Designing a minibinder against an archaeal CASTOR ACT domain-containing protein

The target is a CASTOR ACT domain-containing protein from Archaea.

Target sequence: MRFEEINKDTQIRASVRHKSYAISKVKEFPKQDDKIFAVITDGMEISVVAESDLDLDWVSQEKQLKIISFDTKLPFDLIGFLAYITKLLADQDISIFALSAFSTDHIFMKEEYLERAVEVLKANGVIIDVE

Starting binder: GRVTLEELARVLLAAARRIRPDKPVRVTVTLMQLSPDVIAVTVAFSPSPTNFAVLNLLVDPADGEVEHDPGGLSEEDAEELKEAARELVRRS

Here is the predicted structure of the unmutated complex.
Amino acid sequence: MRFEEINKDTQIRASVRHKSYAISKVKEFPKQDDKIFAVITDGMEISVVAESDLDLDWVSQEKQLKIISFDTKLPFDLIGFLAYITKLLADQDISIFALSAFSTDHIFMKEEYLERAVEVLKANGVIIDVE
Amino acid sequence: GRVTLEELARVLLAAARRIRPDKPVRVTVTLMQLSPDVIAVTVAFSPSPTNFAVLNLLVDPADGEVEHDPGGLSEEDAEELKEAARELVRRS
């Protein structure tokens, strides 16, 4: 069952964070800091998603990322929601990275794609608040 | 007091590896500090790129309260992960 078939009355809302982010591979867990968005680890590698101006001792880094955060809980698994969003953006040749949290999904993209991504999402019924 | 993201990650990785003894299972932990009292954690088990089991937790780093949403894990496995987080908070 696809997301769009599940609940036509559900208003999808998303927000664009004002700040630019970076994802950094680091050798050690970072000190806790309010600028850290997420830490991802498998016990071998540590990746930190943080505001671009946080000083991290990184090994490699991708900068100039923007986050669109979706404030919608899905009644089904994450795959249905992310599959729908991913397809909308992929049809426009927009590459994304996704992270899922307990009640919120986040997608990340290069800042140069943000305007097009927002246009596509709005055209498909997403209400977007820009910070 | 407060359990750090690093401490929580180490404990949850260890617990996740115990409940999935089938090898080679890749386990990844994603941690987000949502507020001083709420850490959102996703524990993902991936025997292959296309086959996932996921458990999402909310952890209070000072109080030890833990919630989860339903995922691809049994209630017994989910409870083991929750108890690992609670035990860490109690010891800190």
């Amino acid at each position: 069952m696809r997301f769009e078939e599940i609940n036509k009355d559900t208003q999808i809302r998303a927000s664009v964070r004002h700040k630019s982010y970076a994802i950094s591979k680091v050798k050690e867990f970072p000190k806790q800091d309010d600028k850290i968005f997420a830490v991802i680890t498998d016990g071998m590698e540590i990746s930190v998603v943080a505001e671009s101006d946080l000083d991290l001792d990184w090994v490699s880094q991708e900068k100039q990322l923007k986050i669109i955060s979706f404030d919608t809980k899905l009644p089904f698994d994450l795959i249905g929601f992310l599959a729908y969003i991913t397809k909308l953006l992929a049809d426009q040749d927009i590459s994304i990275f996704a992270l899922s949290a307990f009640s919120t999904d986040h997608i990340f993209m290069k800042e140069e794609y943000l305007e097009r991504a927002v246009e596509v999402l709005k055209a498909n019924g997403v209400i977007i608040d820009v910070e | 007091g407060r359990v750090t993201l690093e401490e929580l990650a180490r404990v949850l990785l260890a617990a996740a590896r115990r409940i999935r003894p089938d090898k080679p299972v890749r386990v990844t932990v994603t941690l987000m500090q949502l507020s001083p009292d709420v850490i959102a954690v996703t524990v993902a088990f991936s025997p292959s790129p296309t086959n996932f089991a996921v458990l999402n937790l909310l952890v209070d780093p000072a109080d030890g309260e833990v919630e989860h949403d339903p995922g691809g894990l049994s209630e017994e496995d989910a409870e083991e992960l929750k108890e690992a987080a609670r035990e860490l908070v109690r010891r800190s």

Every structure and outcome here comes from computation, so gains and losses are predictions rather than measured affinities.

1. We begin with L5→R, and the prediction is essentially unchanged. In the binder's first helix, L5 rests against target F29. The arginine instead lies against target Q32 and hydrogen-bonds to it, apparently an even trade of a nonpolar contact for a polar one. The starting design remains the reference, meaning the best design so far, on which each new mutant is built and against which it is judged.

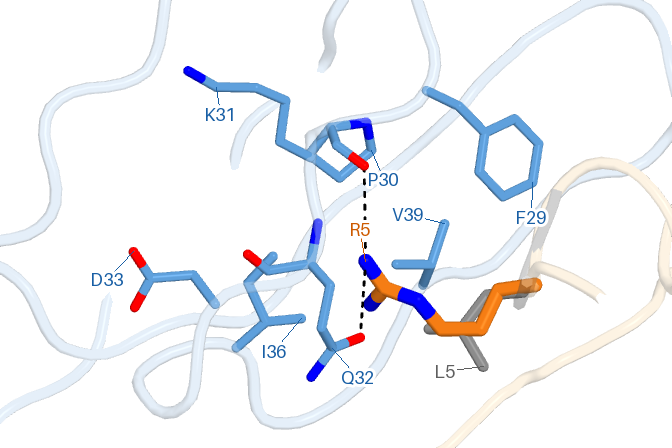
L5→R, with the old side chain in gray, the new one in orange, and target residues including F29 and Q32 in blue. Only one of the repeated predictions is pictured each time, with dashes for its possible hydrogen bonds; the text follows the consensus of the predictions, so the two can differ.

2. E67→S brings neither a predicted gain nor a loss. The glutamate, on the binder's fourth strand, only grazes target F102, and the shorter serine has no lasting contact with the target. There seems to be little here to lose, and we keep E67.

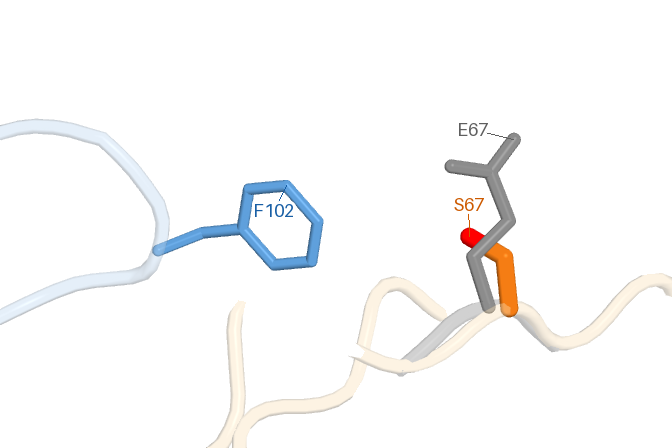
E67→S beside target F102.

3. V29→L + N56→Y gives a predicted gain. Binder position 29, on the first strand, keeps its backbone hydrogen bond to the backbone of target T41, while its neighbor T30 picks up a contact with target L99. On the third strand, N56 touches only target F102, whereas the tyrosine spreads across S100, A101 and F102. A broad aromatic ring plausibly covers this patch better than a small amide, although this mutant alone cannot divide the credit. Both mutations enter the reference.

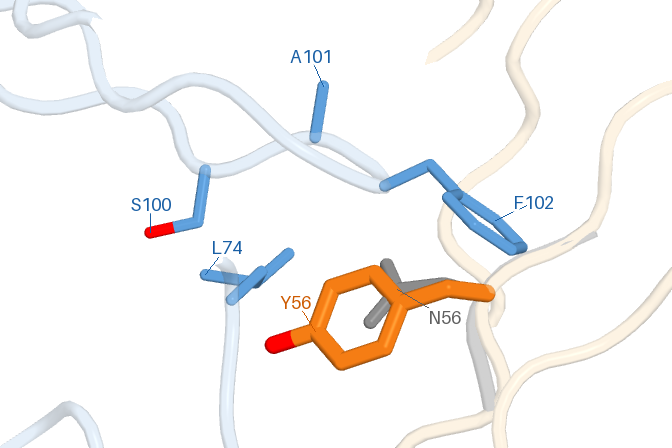
N56→Y with target L74, S100, A101 and F102.

4. With T30→Q + M32→T, both on the binder's first strand, we get a predicted loss. Glutamine preserves the contacts of T30 with target I40 and L99. The methionine, however, nestles among target F37, A38, L99, A101 and H106, and threonine replaces all that with a hydrogen bond to the F37 backbone. Elsewhere, binder Y56 gains a hydrogen bond to target S100, and binder L5 leaves target F29. Losing the long nonpolar side chain is a likely cause, but neither mutation is tested alone. Both are dropped.

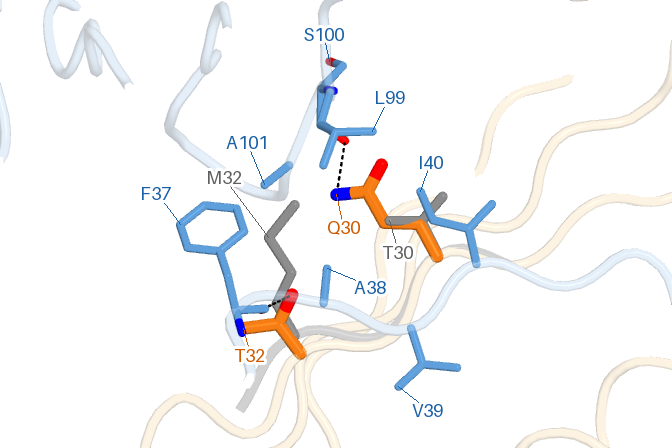
T30→Q + M32→T among target residues including F37, A38, I40, L99 and A101.

5. L57→I + L58→V comes out level with the reference. On the third strand, L57 brushes target F102 and L58 sits against it, and neither replacement holds a steady contact. Binder T30, T42 and Y56 also give up contacts around target L99 and S100. In return, binder L31 settles against target V39, and binder Q33 hydrogen-bonds to the backbone of target D33 and I36. These changes may offset one another. Both leucines stay.

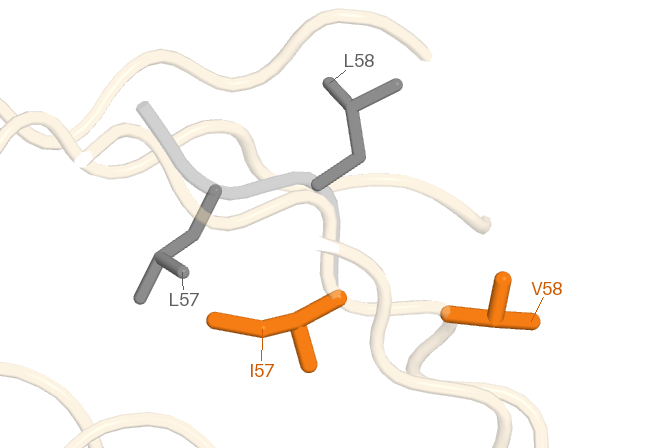
L57→I + L58→V, with the old binder superimposed on the new pose.

6. T4→N + E67→K makes no appreciable difference to the prediction. T4, in the loop before the binder's first helix, leans on target Q32, which the asparagine only skims. Binder position 67 stays at the fringe of target F102 with either charge, suggesting that charge matters little there. Neither mutation is kept.

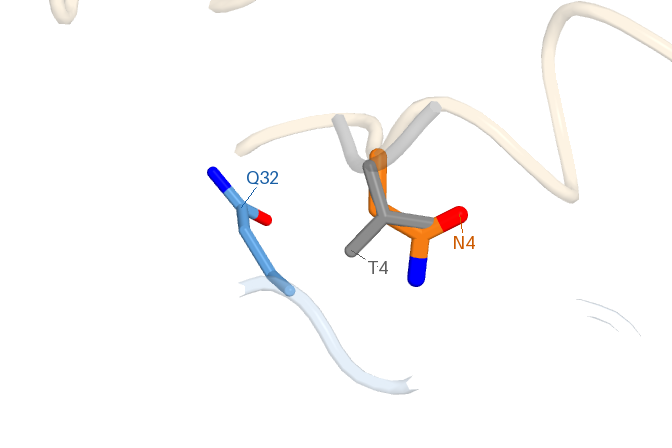
T4→N next to target Q32.

7. For L5→D, the predicted result is a tie. In the current reference, this helix leucine lies against target F29 and Q32, and the short, charged aspartate hardly reaches either. Taken with the earlier arginine, this suggests that the interface depends little on the leucine's packing. The reference stands.

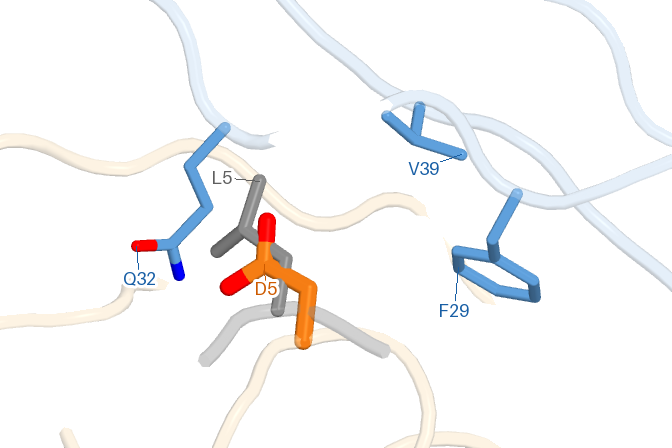
L5→D with target F29, Q32 and V39.

8. T4→S leaves the prediction about where it is. Serine keeps the hydroxyl of threonine but lacks its methyl group, and the binder loop's contact with target Q32 disappears. As with asparagine at this position, that contact looks dispensable. We continue with T4.

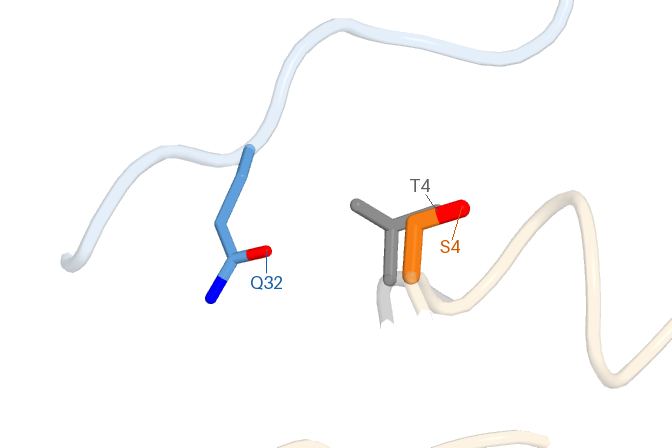
T4→S and target Q32.

9. L31→R produces a large predicted loss. In the reference, this first-strand leucine pairs backbone to backbone with target V39. The arginine loses that bond and merely grazes target Q32 and F37, and the binder shifts. Target T41 now pairs with binder V27 instead of L29, target I40 meets binder R26 instead of T30, and target F29 meets binder R10 instead of L5. The strand appears to slip out of register, perhaps because a long, charged side chain is hard to accommodate beside nonpolar V39. So a side chain can matter even where the main contact is through the backbone. We retain L31.

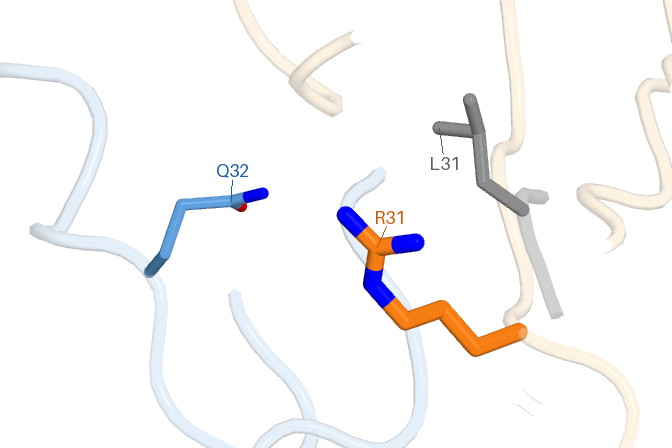
L31→R near target Q32, with the old binder overlaid on the new pose.

10. V27→I is neutral in the prediction. Both side chains, early in the binder's first strand, make only glancing contact with target T41 and D42. The extra carbon finds nothing new to touch on the target, and valine remains in the reference.

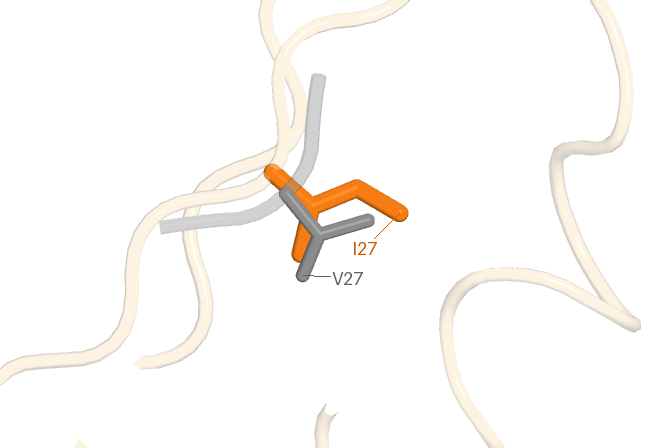
A close view of V27→I on the binder.

11. L29→V + Y56→F shows no clear predicted gain or loss. Valine keeps the backbone bond to target T41, though binder T30 loses its contact with target L99. Phenylalanine covers target S100, A101 and F102 just as tyrosine does. Notice that this mutant differs from the starting design only at position 56, yet it matches the improved reference. That points to the aromatic ring as the source of the earlier gain, with little need for its hydroxyl or for leucine at 29. We still carry L29 and Y56 forward.

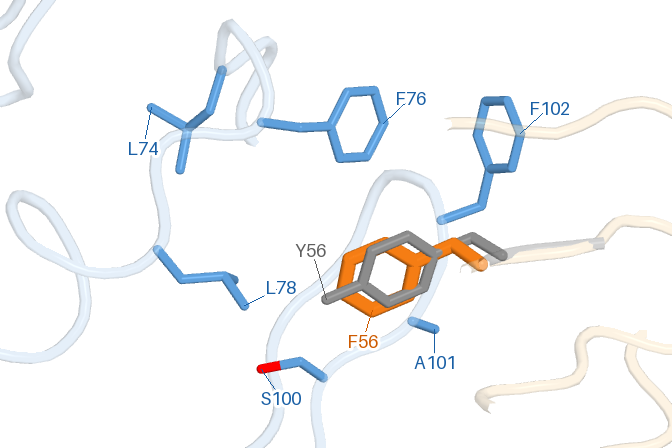
Y56→F with target residues including S100, A101 and F102.

12. A large predicted loss follows from L29→Y + D69→N. The binder moves, so that Y29 lies on target V39 and pairs with its backbone, leaving target T41 to binder V27. Binder T28 takes over target I40, binder T30 moves from target I40 and L99 to A101, and binder A9 parts from target F29. In a binder loop, N69 sits more closely against target F102 than the aspartate does. The bulky tyrosine may be forcing the strand out of register, but the pair does not isolate its effect. Neither mutation survives.

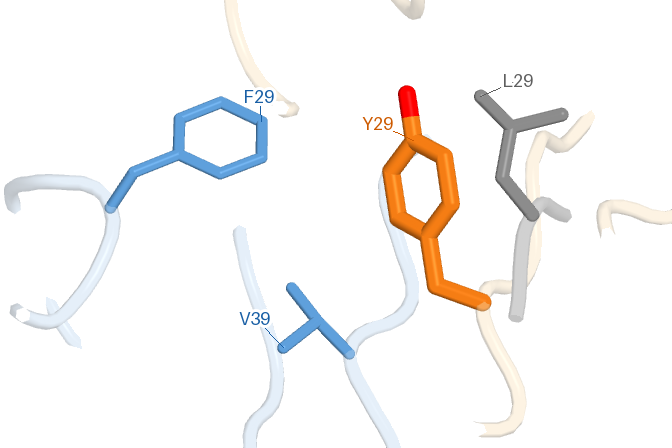
L29→Y with target F29 and V39, the old binder laid over the new pose.

13. A40→F ends in a predicted draw. The alanine, on the binder's second strand, has no stable contact with the target, while phenylalanine reaches target A101 and F102. Meanwhile, binder T30 loses target L99, binder M32 loses target F37, and binder T42 loses its hydrogen bond to target S100. The ring may be making its contacts at its neighbors' expense, and the reference keeps alanine.

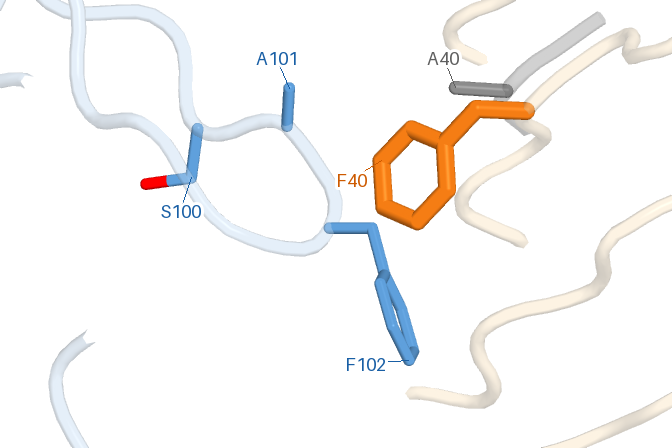
A40→F alongside target S100, A101 and F102.

14. With G72→M, the prediction holds steady. Neither glycine nor methionine in this binder loop engages the target consistently, so the added nonpolar bulk seems to go unused. We stay with glycine.

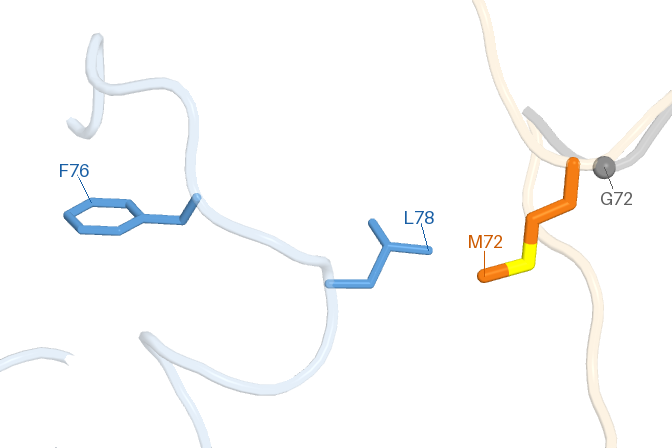
G72→M with target F76 and L78.

15. D69→R yields a predicted gain. The short aspartate in this binder loop scarcely reaches target F102. Arginine both lies against that residue and hydrogen-bonds to its backbone. This mutation comes alone, so it gets the credit, probably because arginine combines a long stem for packing with a tip that can donate to a backbone carbonyl. The earlier asparagine also touches F102, but in a shifted pose and without that bond. R69 joins the reference.

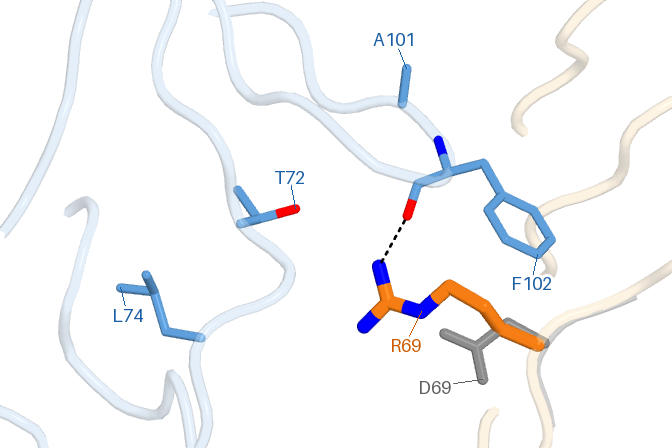
D69→R with target T72, L74, A101 and F102.

16. L5→F + H68→Y registers a predicted loss. In the first helix, phenylalanine exchanges the leucine's contact with target F29 for contacts with target Q32, I36 and V39, and its backbone hydrogen-bonds to Q32. Binder Q33 gives up its own bond to Q32 and pairs with the backbone of target F37. On the fourth strand, position 68 only brushes target F102, before and after. The contacts do not readily explain the loss, and we cannot assign it to either mutation. Both are set aside.

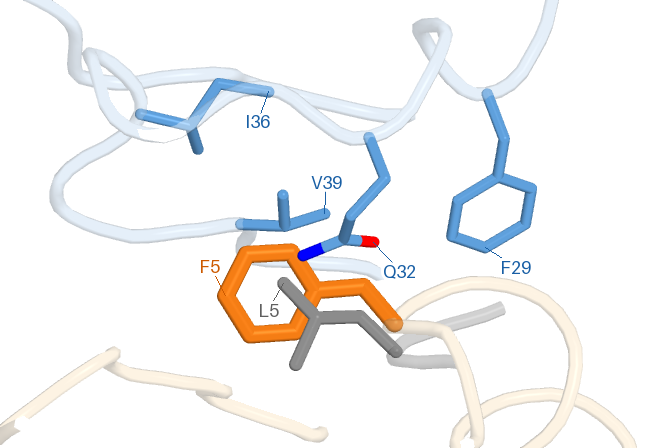
L5→F among target F29, Q32, I36 and V39.

17. For T42→V + L58→V, the outcome is a predicted loss. T42, on the binder's second strand, hydrogen-bonds to the backbone of target S100. Valine has a similar shape but no hydroxyl, and it makes only faint contact. Binder V58 still rests on target F102, while binder M32 loses target L99 and H106. Since L58→V is tolerated in mutant 5, suspicion falls on the missing hydroxyl, though that comparison involves another partner mutation and an earlier reference. Neither mutation is adopted.

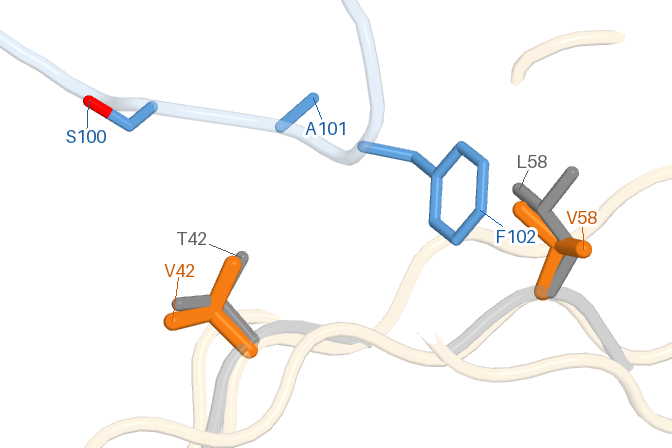
T42→V + L58→V with target S100, A101 and F102.

The best design overall is therefore mutant 15, which carries V29→L + N56→Y + D69→R. It shows a predicted gain over the start, and its interface is modelled with confidence.

Final binder: GRVTLEELARVLLAAARRIRPDKPVRVTLTLMQLSPDVIAVTVAFSPSPTNFAVLYLLVDPADGEVEHRPGGLSEEDAEELKEAARELVRRS

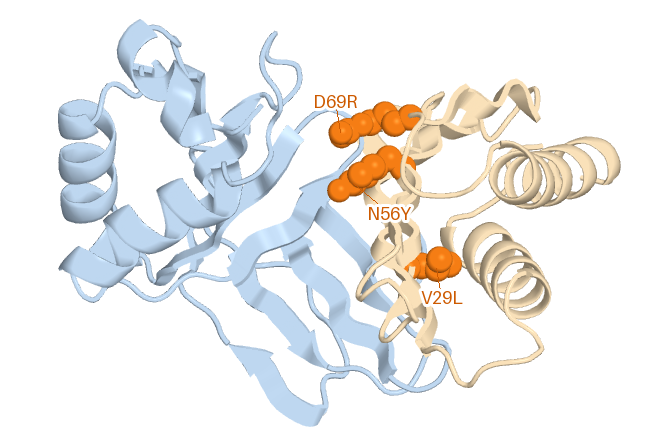
The whole final complex, with the target in pale blue, the binder in pale orange, and the side chains that differ from the start as orange spheres.

So what does this target want from a binder? The predictions favor, first, a strand paired in register, with the backbones of binder positions 29 and 31 bonded to target T41 and V39. Valine or leucine serves at 29, and leucine at 31. Both large losses come with a slipped strand, so avoid arginine at 31 and be wary of a bulky ring at 29.

Next to that pairing, they favor keeping a long nonpolar side chain at binder position 32, where methionine reaches target F37, A38, L99, A101 and H106, and a hydroxyl at binder position 42 for the backbone of target S100. Both preferences are inferred from double mutants, so they are less certain.

The predicted gains center on target F102 and its neighbors. The favored residues are an aromatic at binder position 56, either tyrosine or phenylalanine, and an arginine at 69 that offers packing along with a hydrogen bond to the target backbone.

Around this core, the binder's first helix rests on target F29, and binder L13, R17 and R26 meet target D42, although those three are never mutated and their importance is untested. Binder positions 4, 27, 67 and 72 tolerate the substitutions tried, and position 5 accepts either charge. Finally, avoid adding bulk merely to make contacts: phenylalanine at 40 touches more of the target without a predicted gain, and phenylalanine at 5, paired with tyrosine at 68, comes with a predicted loss.